Researcher: The target is a bacterial Hpt domain: MTLQECYGKLHGNYEDAKSRLAMDRLIEKFMLKFLDDTSMDLLKTSVAEENIQESFRAAHTLKGVAANLAFTELMERVSELTEQLRPCTEPADEVLYQKVVESYDLTIQAIEAYKAEM

The starting nanobody, numbered sequentially along its chain, is: EVQLVESGGGLVEAGGSLRLSCVASGLTYGIVVEAWFRQVPGQEREFVSHIERRDGDTYYADSVKGRFTISRDNAKNAMYLQMNELKPDDTAVYYCAAIVFDPDPDGYGQPKAFWGQGTQVTVSS

Predicted starting complex, target first:
């Protein structure tokens, strides 16, 4: 599987990743490092605890990581959740949260499939 | 924004050495990788070497491995490329680049790679 195919599977933008990271070697390296990112675990925990401030902080961080890696779908979904959480007055909206979970799982699945074929 | 300024280019005989410098200024705290590329007119920009800020790990293109050494001075916010055993095929404009992770996640896909203006290296036979 190529990086371009992997980005297609996770609904990302490979050309944007190339413009940001300059070369395939760096795209690959940082894409694989995403498997070690903890923002989603923090989001899941904080949402379950209804800790609004930590939910916002985790979502905001996840949005930044997704944007830097050009994971376009994940970035867009987590952006919506981030904006719903930004006032810090209500817990995570269940529909917005589940959309993030679905895209995150799709993203991880694509990256792991890429890694297995290395 | 990040600004990068290269220096150290020039004319050198084959077998000689040069040391390129790249000084970064501006909002440099987001830099995760610094790199050297080179370009011959009419050709695409070619990767030469990069160094990771966090771990100090280095990578080299096969064409320069063993001859070029990338290094970094954190106090001066500077990156260097020591080029030894230069060949006529090394003649190019050399660019430094900085790969920045956006510290503002509310950004709208701003470019994350910043480039210097280039310094000419000419290796005579």

Modeller: Every structure and binding outcome here is a computed prediction, with no measurement behind it.

Researcher: How is binding affected by Y59→Q, Q110→P and K112→W in the nanobody?

Modeller: Negatively, in the prediction, so the starting design remains the current lead. Binder Y59 rests against target R25, while binder Q110 grazes target R20 and binder K112 lies against it despite their shared positive charge. The variant has no reliable placement, so the contacts cannot identify the costly substitution.

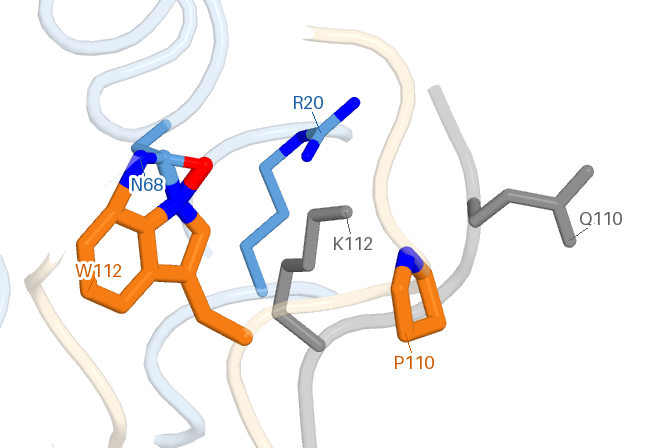
K112→W and Q110→P near target R20 and N68, with old side chains gray, new ones orange and target residues blue. The close-ups each come from a single predicted structure, whose polar contacts are dashed; a bond that most other predictions lack is treated as absent in the text.

Researcher: Tell me what D102→H does to affinity for the target.

Modeller: It raises predicted affinity greatly and becomes the current lead. Either residue at this CDR3 position makes a backbone hydrogen bond to target N68. The gains are nearby: binder P105 meets target G64, and binder D106 contacts and hydrogen-bonds to target H60. Removing a negative charge may help this acidic loop settle.

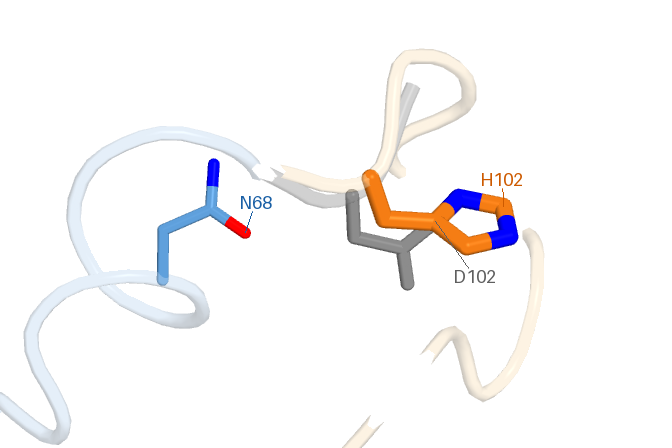
D102→H beside target N68.

Researcher: Can you tell me whether Y59→T, F101→Y and P105→Q damage the interface?

Modeller: Yes, predicted binding suffers badly, and they are dropped. In the current lead, binder Y59 contacts target R25, binder F101 contacts target L21, F30 and N68, and binder P105 contacts target H60 and G64. The variant's placement is uncertain. A hydroxyl near hydrophobic residues or a loosened loop could contribute, but neither is isolated.

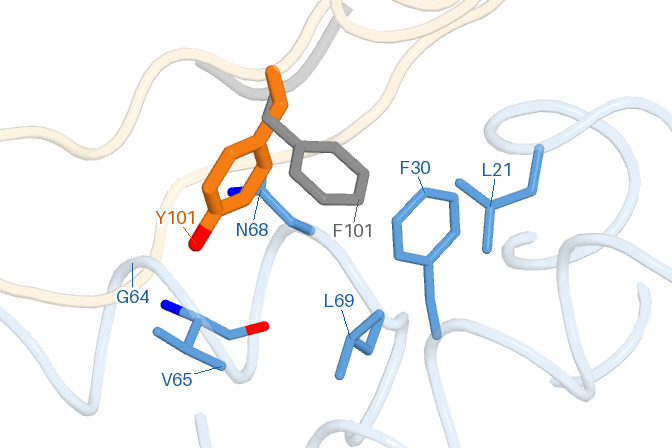
F101→Y, overlaid on the earlier pose, near target L21, F30 and N68.

Researcher: How is binding affected by Y59→D with P105→T?

Modeller: Very negatively, as modelled, so the current lead stays. No dependable binding mode emerges. The binder again gives up the aromatic ring against target R25 and the rigid proline against target H60 and G64, and either loss might be responsible.

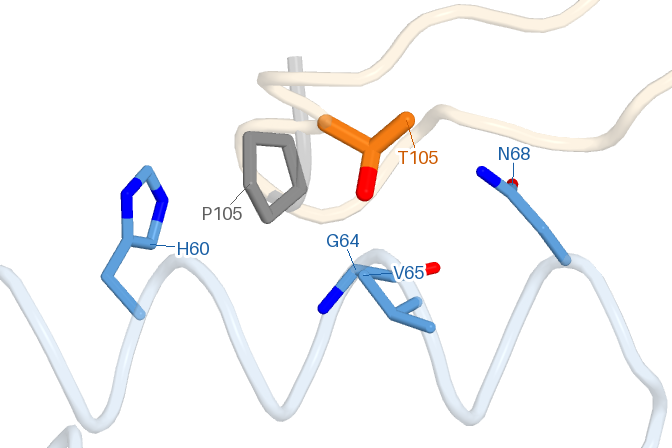
P105→T with target H60, G64, V65 and N68.

Researcher: Tell me what V32→Y and D106→H do to affinity.

Modeller: They lower computed affinity sharply and are not kept. In a shifted pose, binder Y32 in CDR1 reaches target L26 and F30 and hydrogen-bonds to target K29. Binder H106, however, only leans on target T61, whereas the aspartate hydrogen-bonds to target H60 and forms salt bridges with target K63 and R86. Losing that network plausibly outweighs the gains.

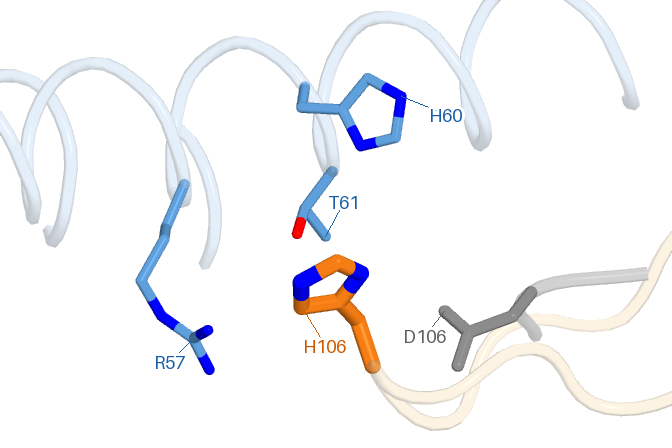
D106→H near target R57, H60 and T61, with the old binder overlaid on the new pose.

Researcher: Would D106→E with Q110→E damage the interface?

Modeller: Yes, binding is expected to suffer greatly, so neither is retained. Neither glutamate holds a lasting target contact, and binder H102 loses its backbone bond to target N68. Binder position 106 keeps its charge, suggesting that length matters there, though the accompanying substitution clouds that inference.

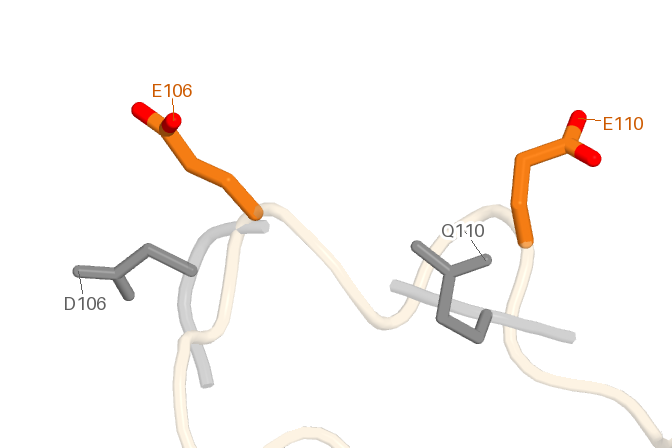
D106→E and Q110→E, with the old binder overlaid on the new pose.

Researcher: How is binding affected by I99→V and P111→I?

Modeller: Positively, by prediction, and this becomes the current lead. Binder P111 only skims the target, but isoleucine nestles against target R20, L21, F30 and N68, with backbone hydrogen bonds to target R20 and N68. Replacing proline frees a backbone NH and supplies a branched hydrophobic group, which may suit this patch. The pose shifts, binder V99 touches target L26 as well as L21, and binder Y108 meets target G64 and V65. The credit belongs to the pair.

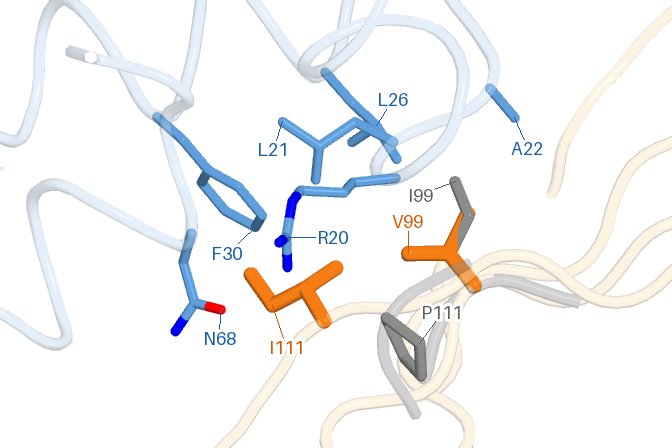
P111→I and I99→V near target R20, L21, L26, F30 and N68, with the old binder overlaid on the new pose.

Researcher: Tell me what V99→Y, Y108→A and A113→S do to affinity.

Modeller: They lower predicted affinity steeply and are discarded. The variant cannot be placed with confidence. Tyrosine may crowd the space binder V99 fills beside target L21 and L26, while alanine removes the ring covering target G64 and V65. Binder A113 bonds backbone to backbone with target R20, which serine could in principle preserve.

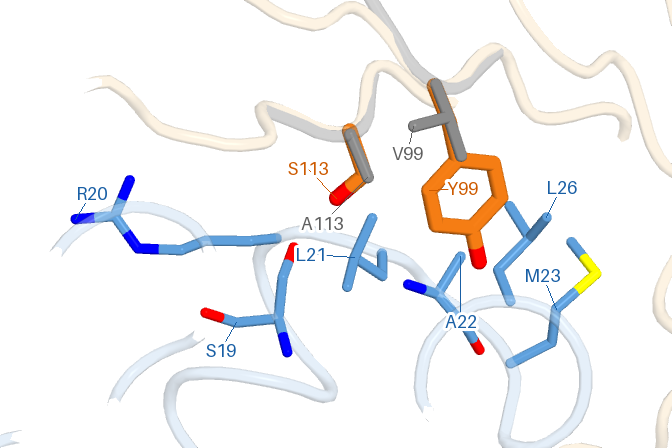
V99→Y and A113→S, overlaid on the earlier pose, near target R20, L21 and L26.

Researcher: Can you tell me whether V33→A, D57→E and K112→N damage the interface?

Modeller: No, they are predicted to benefit binding, and all join the current lead. Binder A33 eases away from target L26, while binder A35 gains contact with target M23 and binder H50 with target R25. The smaller side chain may let that face sit closer. Binder position 57 still has no lasting contact, and binder N112 brushes target R20 as lysine does, but without the like charge. Their separate contributions are unknown.

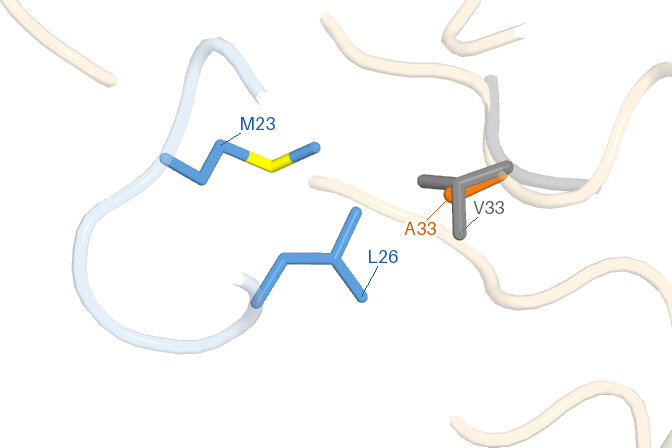
V33→A beside target M23 and L26.

Researcher: How is binding affected by H50→R, Y108→W and I111→T?

Modeller: Very negatively, in the prediction, and the current lead stands. With no trustworthy pose, only the old contacts offer clues. Binder H50 lies against target M23 and R25, where arginine could be repelled. Tryptophan adds bulk by target G64, and threonine offers less hydrophobic surface to target L21 and F30.

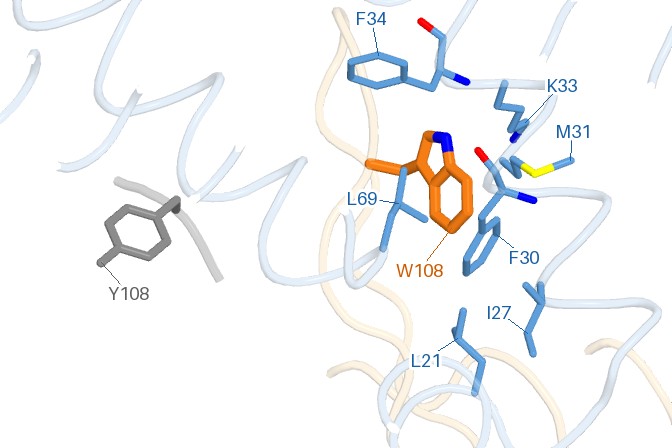
Y108→W, overlaid on the earlier pose, with target residues including L21, F30 and F34.

Researcher: Tell me what Y108→W alone does to affinity.

Modeller: It lowers modelled affinity, so tyrosine stays. Binder Y108 sits against target G64, whereas tryptophan merely grazes target N68, and binder I111 loses contact with target F30. Glycine leaves a shallow space on a helix, and the larger ring may fit it poorly.

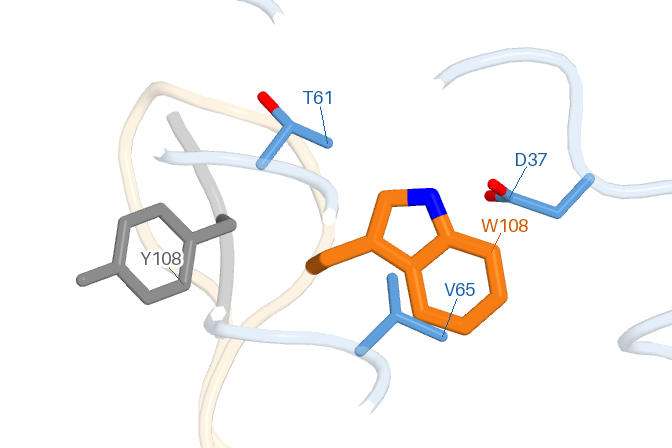
Y108→W near target D37, T61 and V65, with the old binder overlaid on the new pose.

Researcher: Would E52→I, F101→L and Q110→V damage the interface?

Modeller: Yes, predicted binding suffers, and this combination is dropped. Binder position 52 in CDR2 trades a salt bridge with target K29 for a faint touch on target L26. Binder position 101 loses its marginal contact with target N68, and binder V110 only skims target R20 and N68. The salt bridge is the most visible loss, but is not established as the cause.

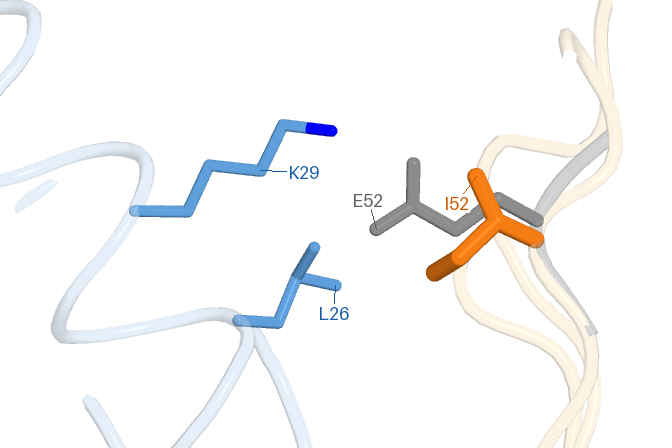
E52→I beside target L26 and K29.

Researcher: How is binding affected by G109→P?

Modeller: It isn't, really, as computed, and the current lead keeps glycine. Both residues make a backbone hydrogen bond to target N68, suggesting that this part of CDR3 tolerates proline's restricted geometry without profiting from it.

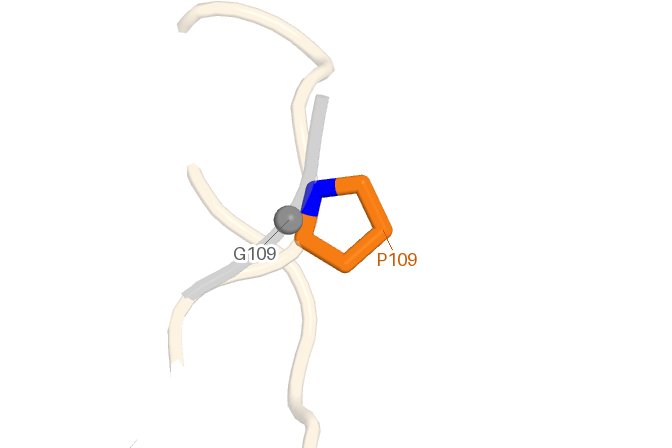
G109→P in the binder.

Researcher: Tell me what V32→I and E52→I do to affinity.

Modeller: They leave predicted affinity about unchanged, so the pair is not adopted. Binder I32 reaches target F30, where the shorter valine has no stable contact, while the salt bridge to target K29 disappears. A gain and a loss may cancel, or both may be small.

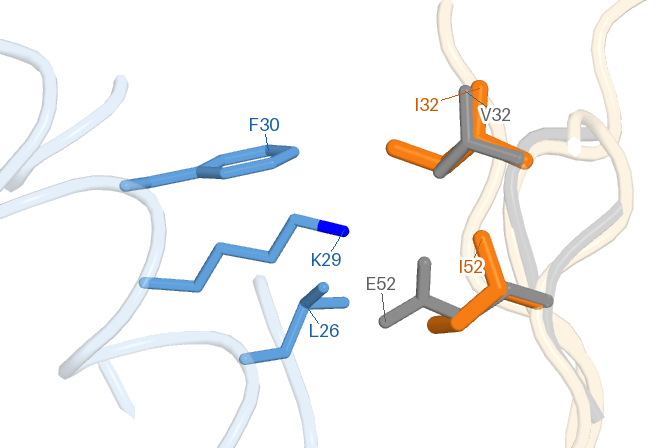
E52→I and V32→I with target L26, K29 and F30.

Researcher: Can you tell me whether V32→I, R53→W and Q110→V damage the interface?

Modeller: No, binding is expected to benefit, and this becomes the current lead. Binder I32 again meets target F30, now with binder E52 still paired with target K29. That is a plausible source of the gain, though the trial does not isolate it. Binder position 53 has no consistent contact before or after, and binder V110 only brushes target R20 and N68, so contacts say little about their roles.

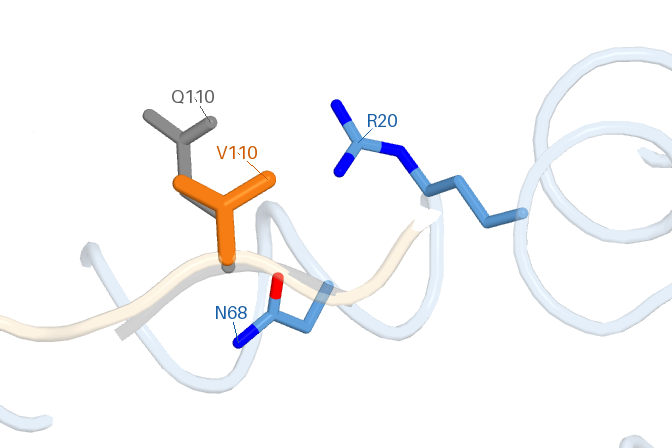
Q110→V beside target R20 and N68.

Researcher: How is binding affected by D106→Y and A113→Y?

Modeller: Very negatively, by prediction, and neither is kept. The variant finds no convincing placement. Tyrosine cannot reproduce binder D106's salt bridge to target K63, and a bulky ring at binder position 113 might disturb the backbone pairing with target R20.

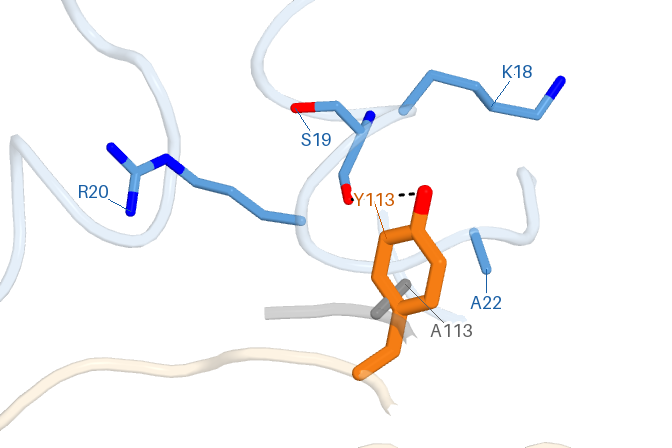
A113→Y with target K18, S19, R20 and A22.

Researcher: Which design is best overall?

Modeller: The current lead, carrying V32→I, V33→A, R53→W, D57→E, I99→V, D102→H, Q110→V, P111→I and K112→N. It has a confidently modelled interface and is predicted to bind far better than the start.

Its sequence is: EVQLVESGGGLVEAGGSLRLSCVASGLTYGIIAEAWFRQVPGQEREFVSHIEWRDGETYYADSVKGRFTISRDNAKNAMYLQMNELKPDDTAVYYCAAVVFHPDPDGYGVINAFWGQGTQVTVSS

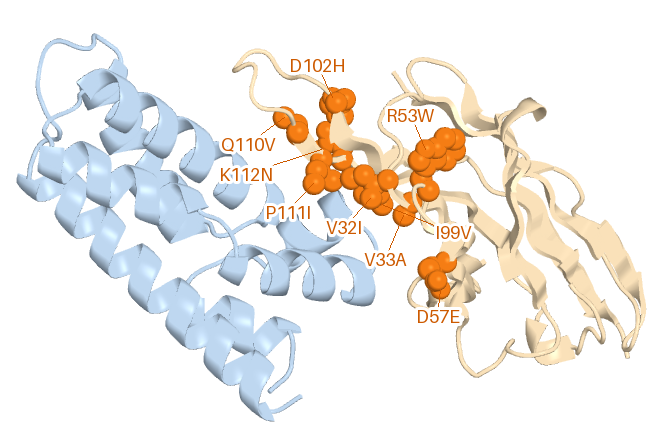
The whole final complex, with the target pale blue, the binder pale orange and side chains that differ from the start as orange spheres.

Researcher: What does this target want from a binder?

Modeller: The predictions favor medium-sized aliphatic side chains over target L21, L26 and F30, supplied by binder I32, V99 and I111. Binder A35, F37, F47 and H50 surround target M23, and binder Y59 lies against target R25. They also favor histidine over aspartate at binder position 102, and tyrosine over tryptophan at binder position 108, against target G64. Both preferences rest on single substitutions.

Among polar contacts, they favor a short acidic side chain at binder position 106 for target H60 and K63 and, less certainly, binder E52 opposite target K29. Backbone hydrogen bonds from binder G109, I111 and A113 tie CDR3 to target R20 and N68.

The predictions discourage replacing binder Y59, P105 or D106, placing large rings at binder positions 99 or 113, making binder position 111 polar, or adding positive charge beside target R25. Each of those cautions comes from combined substitutions, so it is less certain for any one position.